Biochemist: The target is the hydrogenase maturation factor HypA: MHELAITQSILDIAEKVAREHGATRVKTVHIKLGEYSGVVPQCVQDYFDVISQGTIAQGAVLDIQRLPVVIHCEDCNQDSQIDRRHVRCPQCGSTHLKLIQGREFYIESLEVD

The starting binder is this nanobody: QWQLVESGGGLVQAGGSLRLSCTASGFILSTNTVGWYRQTAGNEREWVAFIYGSGSIEYADSVKGRFTISRDNAKNTVYLQMNSLKPEDTAVYYCAAFYLDRSRDSSTIYVYWGQGTPVTVSS

Folding the sequences together gives this model.
């Protein structure tokens, strides 16, 4: 399942980075998540609560900030934020689009003890 | 303002070599932990190597003996020398730098990511 594999990556990165910096506990993981990624934030937190048991990240909150879908229209050369369910240029109705934001999934920062 | 730029990716035959570079602008890499990660489509980012502020180095088991991380402080650049490449090494490679901001009540580790450089290893 994609959410479990992604959640494992978050844990691995968070734990390794925190240990390198001498932290004894990870409290919060700040994450940027694109709306077009297909990842469900609550599923990620639920999996994290399970797989983090016994690690220095046990009980950490995943603070997930959603990033909007942004497209570049190849017909009118405008950049626009769109709803992921209505993939058209809102200016001209074109479907000739380049996705420029919305697939991100990465750790931005860790709050640690 | 603060950027990491990866370069050096490309297409190479199995058994070949590539050297990736990660250059920072707006901040100094030499006192921070810098790492390489890689990502295949539909999967998570996988840790590859760290070079620590102390100069100590750590590798993932899958790349030990084939990859070498190094740092050139004068150029504010970290390198990943990838030898004996395998099709399984095909991925987008990301540089990451870590900054610890200590405060009296809490500490925050900020993570700066590059945009990635694609590497394809053909069989």
């Amino acid at each position: 399942m994609h959410e479990l594999a992604i959640t494992q990556s978050i844990l691995d990165i968070a734990e390794k980075v925190a240990r390198e910096h001498g932290a004894t506990r990870v409290k919060t993981v700040h994450i940027k998540l694109g709306e077009y990624s297909g990842v469900v934030p609550q599923c990620v937190q639920d999996y994290f609560d399970v797989i983090s048991q016994g690690t220095i990240a046990q009980g950490a909150v995943l603070d997930i900030q959603r990033l909007p879908v942004v497209i570049h229209c190849e017909d009118c050369n405008q950049d626009s934020q769109i709803d992921r369910r209505h993939v058209r240029c809102p200016q001209c109705g074109s479907t000739h689009l380049k996705l420029i934001q919305g697939r991100e999934f990465y750790i931005e920062s860790l709050e640690v003890d | 303002q603060w950027q990491l730029v990866e370069s050096g990716g490309g297409l190479v035959q199995a058994g070949g070599s590539l050297r990736l570079s990660c250059t920072a602008s707006g901040f100094i890499l030499s006192t921070n932990t810098v790492g390489w990660y890689r990502q295949t489509a539909g999967n998570e980012r996988e840790w590859v190597a760290f070079i620590y502020g102390s100069g100590s180095i750590e590798y993932a088991d899958s790349v030990k003996g084939r990859f070498t991380i190094s740092r050139d402080n004068a150029k504010n650049t970290v390198y990943l020398q990838m030898n004996s490449l395998k099709p399984e090494d095909t991925a987008v490679y990301y540089c990451a730098a870590f900054y610890l901001d200590r405060s009296r009540d809490s500490s925050t580790i900020y993570v700066y990511w590059g945009q990635g450089t694609p590497v394809t290893v053909s069989s």

Where do they meet?

Structural biologist: At a target helix spanning Ile13 to His21 and a strand spanning Phe105 to Val112. The binder's CDR3 pairs with the strand, while its loops and framework cover the helix. Numbering is sequential along each chain. All structures and outcomes here are computed predictions, not measurements.

Biochemist: What does lysine in place of the binder's Ile109 do?

Structural biologist: This CDR3 isoleucine nestles among target Val17, His21, Leu110 and Val112, its backbone hydrogen-bonded to Leu110. The design underperforms the start badly in silico. No reliable pose emerges, but burying a charge there is probably costly.

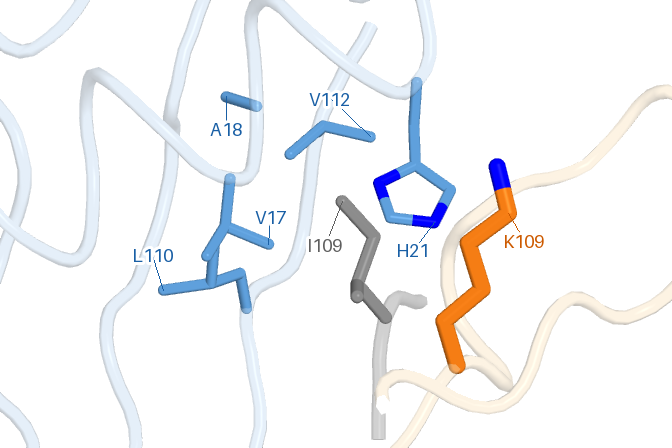
Lysine (orange) in place of Ile109 (gray), overlaid on the earlier pose, with target Val17, His21, Leu110 and Val112 (blue). In every panel, a dashed line is a polar contact in that particular model; a bond that most other predictions lack is treated as absent in the text.

Biochemist: And isoleucine in place of Thr108, next door?

Structural biologist: The threonine grazes target Ser109, Leu110 and Glu111. The result is a tie, so the start remains the incumbent, the best design so far. Isoleucine is equally peripheral, though binder Ser106 gains a hydrogen bond to target Lys27.

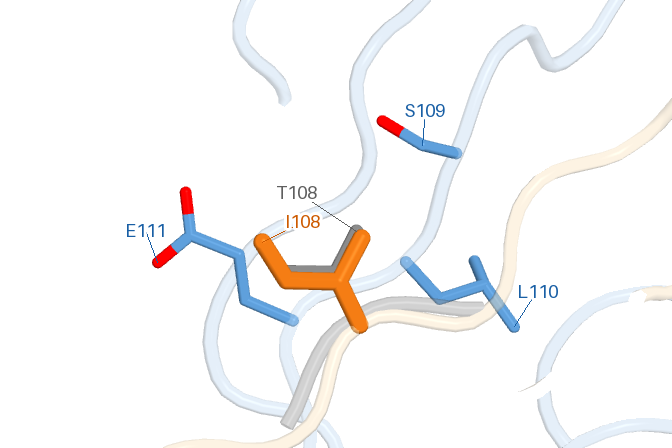
Isoleucine in place of Thr108, beside target Ser109, Leu110 and Glu111.

Biochemist: What about asparagine in place of Asp105 in CDR3?

Structural biologist: The aspartate has no lasting target contact. This design matches the incumbent, which stays. Asparagine finds no partner either, so this charge seems unimportant.

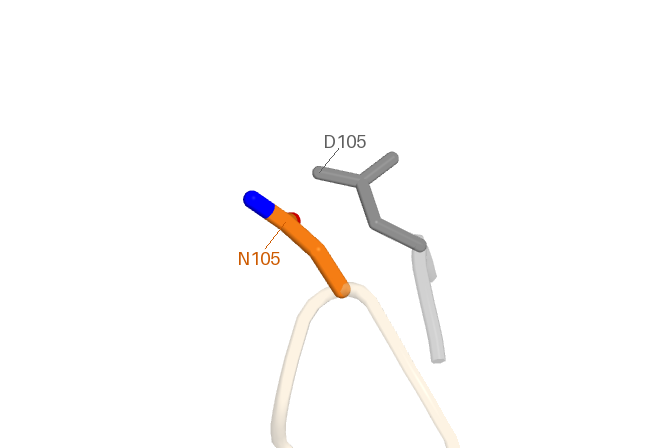
Asparagine in place of Asp105, with no target residue nearby.

Biochemist: Tyrosine in place of Phe98, in the same loop?

Structural biologist: The phenylalanine rests on target Val17 and His21. The design outperforms the incumbent in silico and replaces it. Tyrosine keeps only Val17, and binder Thr33 loses its hold on target Glu20, but binder Trp47 and Phe50 now reach target Ile13. The helix may sit better against those rings.

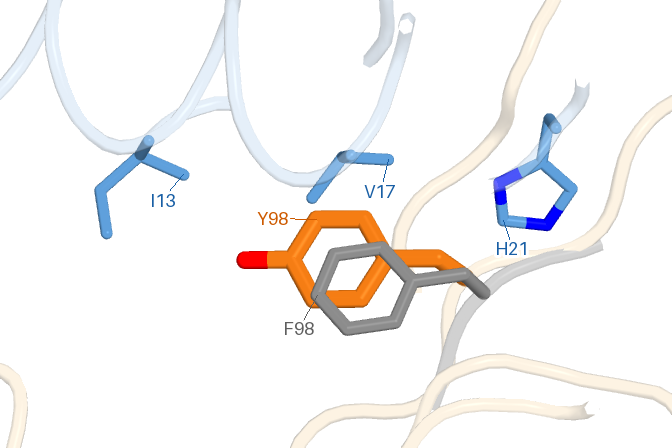
Tyrosine in place of Phe98, with target Ile13, Val17 and His21.

Biochemist: With Tyr98 kept, how does arginine in place of Ser56 fare?

Structural biologist: That CDR2 serine has no regular partner on the target. In silico the design outperforms the incumbent, so Arg56 is carried forward too. It forms a salt bridge with target Glu20, while binder Ser54 loses a backbone hydrogen bond there. The gain may reflect how the whole loop engages Glu20.

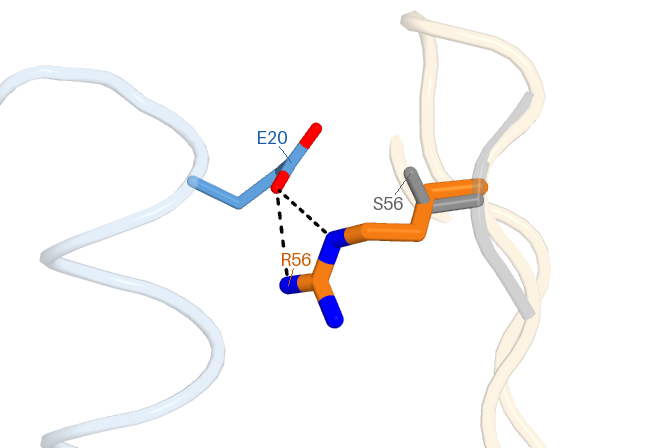
Arginine in place of Ser56, with target Glu20.

Biochemist: Histidine in place of Tyr110 in CDR3?

Structural biologist: The tyrosine lies against target Ser109. The designs come out level, and the incumbent stays. Histidine only brushes target Glu108 and Ser109, suggesting the larger ring's packing adds little.

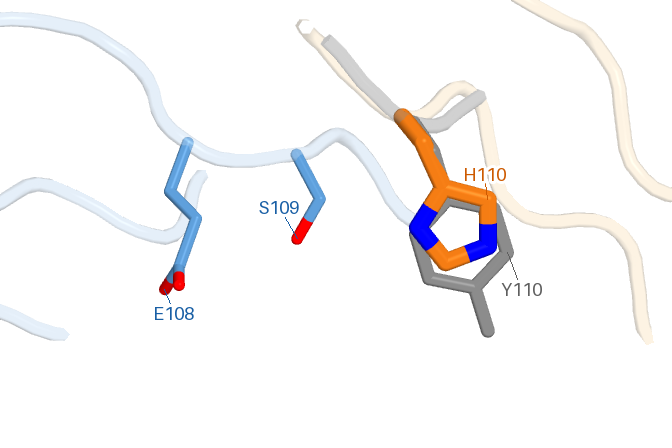
Histidine in place of Tyr110, with target Glu108 and Ser109.

Biochemist: What does isoleucine in place of Thr108 do on this incumbent?

Structural biologist: The threonine still skims target Ser109, Leu110 and Glu111. Again it is a draw, and the change is dropped. Isoleucine makes the same glancing contacts.

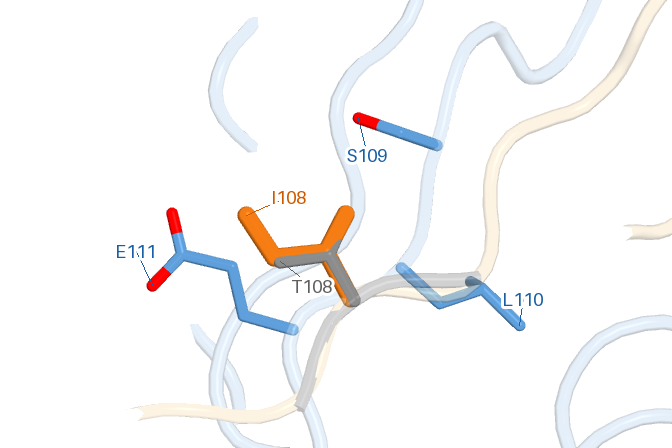
Isoleucine in place of Thr108, near target Ser109, Leu110 and Glu111.

Biochemist: And isoleucine in place of Thr33 in CDR1?

Structural biologist: The threonine now just reaches target Glu20 and His21. Performance is essentially unchanged, so it stays. Isoleucine packs against both and target Val17; these added contacts don't explain the tie.

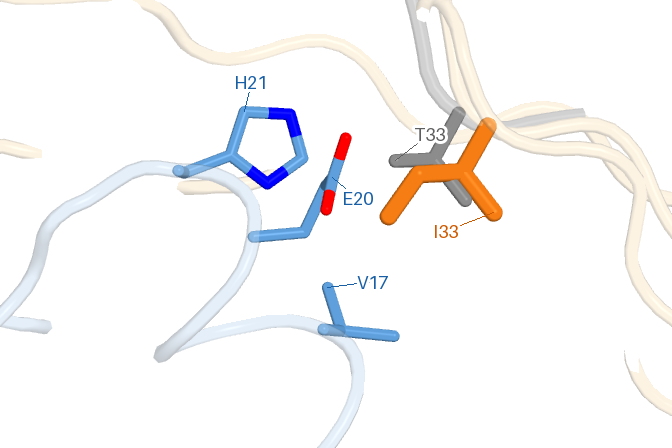
Isoleucine in place of Thr33, with target Val17, Glu20 and His21.

Biochemist: How about leucine in place of the binder's Ile109?

Structural biologist: Isoleucine contacts target Val17, His21, Leu110 and Val112. The leucine design underperforms in silico. It keeps the backbone bond but loses Val112, so shape appears to matter alongside hydrophobicity.

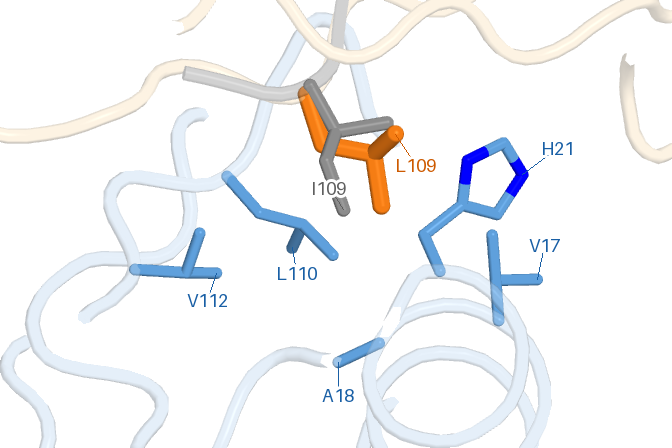
Leucine in place of Ile109, with target Val17, His21, Leu110 and Val112.

Biochemist: Proline in place of the binder's Arg56?

Structural biologist: Arginine supplies a salt bridge to target Glu20. The design draws level with the incumbent without displacing it. Proline makes no steady contact, but the backbones of binder Gly53 and Ser54 now hydrogen-bond to Glu20. A stiffer loop may compensate for the missing charge.

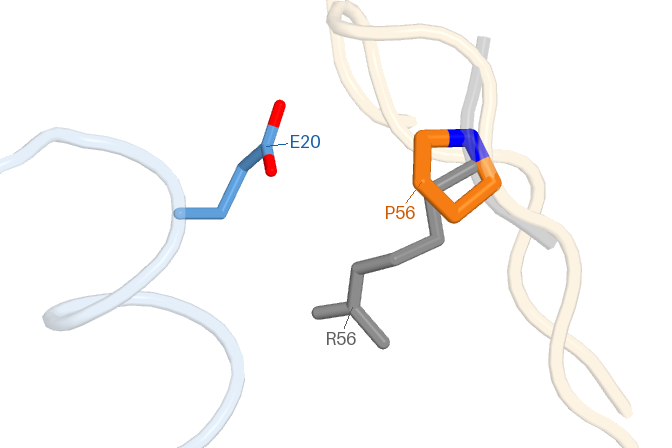
Proline in place of Arg56, with target Glu20.

Biochemist: Aspartate in place of Glu58 in CDR2?

Structural biologist: The glutamate forms a salt bridge with target Lys16. Neither design has the edge, so the incumbent holds. Aspartate preserves the bridge, apparently reaching far enough despite its shorter side chain.

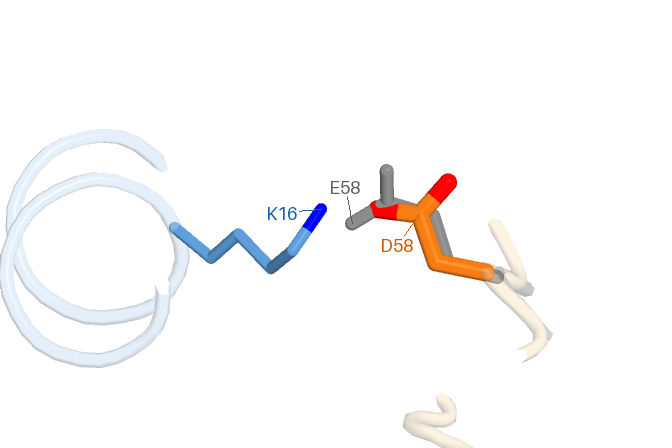
Aspartate in place of Glu58, with target Lys16.

Biochemist: What happens with glycine in place of the binder's Ser54?

Structural biologist: The serine hydrogen-bonds to target Glu20. This design is on a par with the incumbent and is not adopted. Glycine hardly meets Glu20, so the hydroxyl looks dispensable.

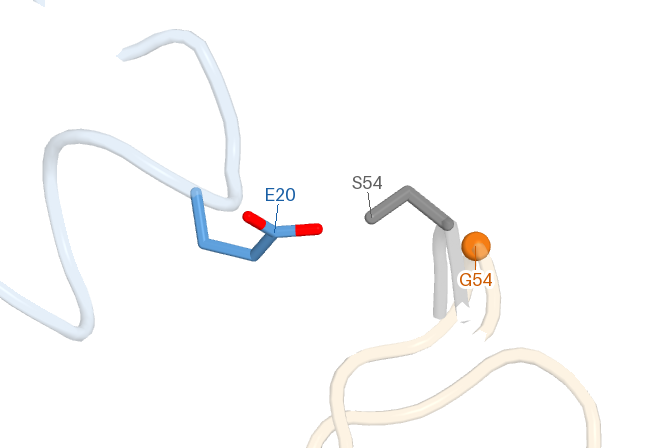
Glycine in place of Ser54, with target Glu20.

Biochemist: And arginine in place of Tyr52?

Structural biologist: This CDR2 ring leans on target Glu20. In silico, the design underperforms the incumbent. Arginine adds a salt bridge to Glu20, but binder Trp47 and Phe50 lose target Ile13, and Phe50 also loses target Val17. The new ion pair seems to cost more valuable hydrophobic packing.

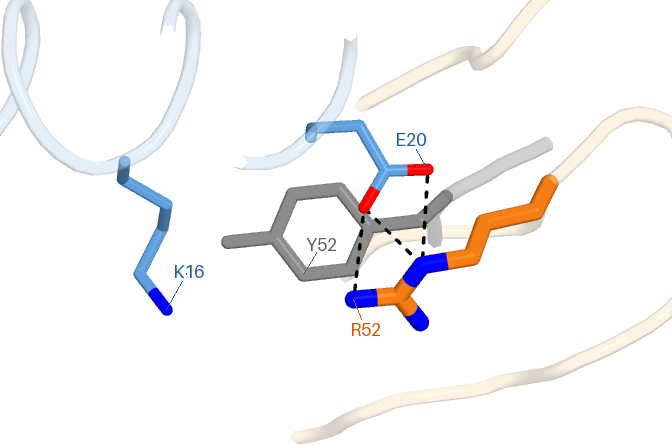
Arginine in place of Tyr52, with target Lys16 and Glu20.

Biochemist: Tyrosine in place of the binder's Ser54?

Structural biologist: That replaces the serine bonded to target Glu20, and the design underperforms in silico. Tyrosine finds no stable contact. Since glycine is tolerated, bulk in this loop is a likelier cause than the lost bond.

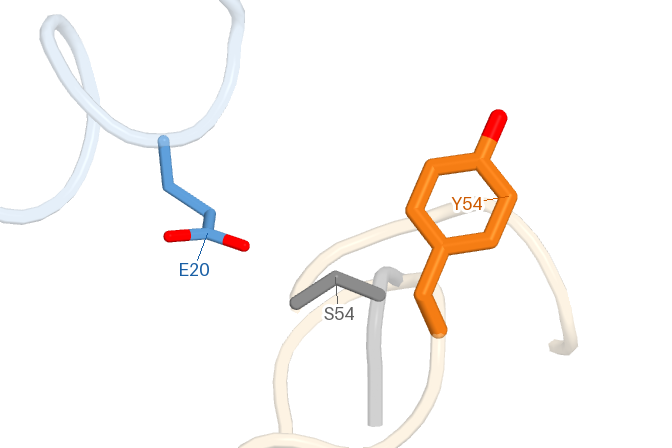
Tyrosine in place of Ser54, with target Glu20.

Biochemist: What of asparagine in place of the binder's Thr108?

Structural biologist: Threonine lightly touches target Ser109, Leu110 and Glu111. With asparagine, the design underperforms in silico. It still grazes the latter two, so contacts explain little. Threonine and isoleucine are both beta-branched, which may keep this stretch extended for strand pairing.

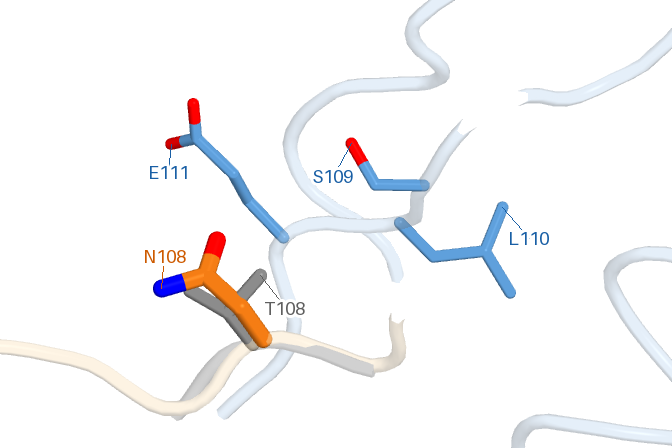
Asparagine in place of Thr108, with target Ser109, Leu110 and Glu111.

Biochemist: Proline in place of the binder's Tyr98?

Structural biologist: Tyrosine sits against target Val17. The design underperforms in silico by a wide margin. Proline touches target Val17 and His21, but binder Trp47, Phe50 and Val111 lose their packing against target Ile13, Val17 and Glu108, respectively. Its constrained backbone, lacking an amide hydrogen, probably distorts the base of CDR3.

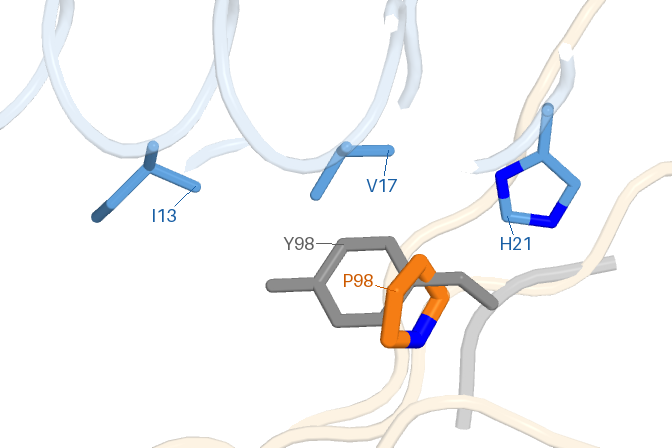
Proline in place of Tyr98, with target Ile13, Val17 and His21.

Biochemist: And tryptophan in place of Tyr98?

Structural biologist: The contact at stake is again target Val17. Against the incumbent, this design underperforms in silico. Tryptophan reaches target Ile13, Val17, Ile107 and Leu110, and its backbone bonds to target His21. Those gains don't account for the result; perhaps the larger ring crowds the interface.

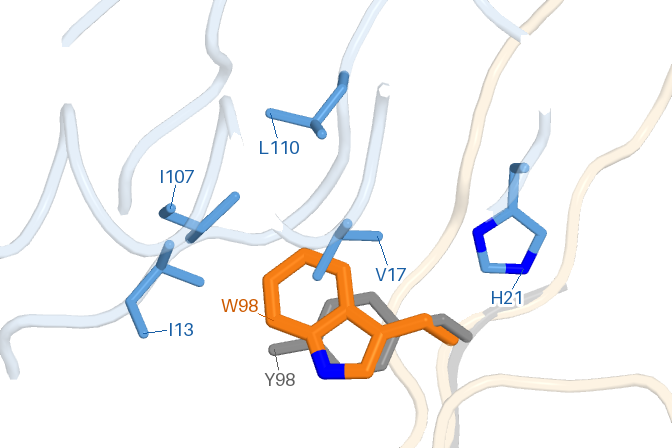
Tryptophan in place of Tyr98, with target Ile13, Val17, His21, Ile107 and Leu110.

Biochemist: Which design is best overall?

Structural biologist: The one with tyrosine in place of Phe98 and arginine in place of Ser56. It far outperforms the start in silico, and its interface is predicted with moderate confidence. Its sequence is: QWQLVESGGGLVQAGGSLRLSCTASGFILSTNTVGWYRQTAGNEREWVAFIYGSGRIEYADSVKGRFTISRDNAKNTVYLQMNSLKPEDTAVYYCAAYYLDRSRDSSTIYVYWGQGTPVTVSS

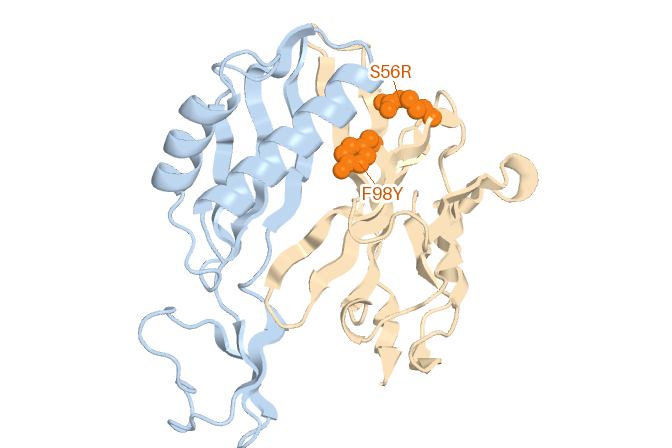
The final complex, with the target pale blue, the binder pale orange, and binder Arg56 and Tyr98 as orange spheres.

Biochemist: So what does this target want from a binder?

Structural biologist: The predictions favor an extended CDR3, with the backbones of binder Ser107, Ile109 and Val111 pairing with target Val112, Leu110 and Glu108, and framework Trp113 against target Tyr106. Among the side chains tried in the binder, they prefer isoleucine at 109, a beta-branched residue at 108 and tyrosine at 98.

Along the helix, they favor binder aromatics Tyr37, Trp47 and Phe50 around target Ile13, and an acid at binder position 58 facing target Lys16. Near target Glu20, CDR2 does best with tyrosine at 52, a small residue at 54, and arginine or proline at 56.

They argue most strongly against lysine at binder position 109 and proline at 98. They also disfavor tryptophan at 98, bulk at 54, and a salt bridge gained at the expense of hydrophobic packing.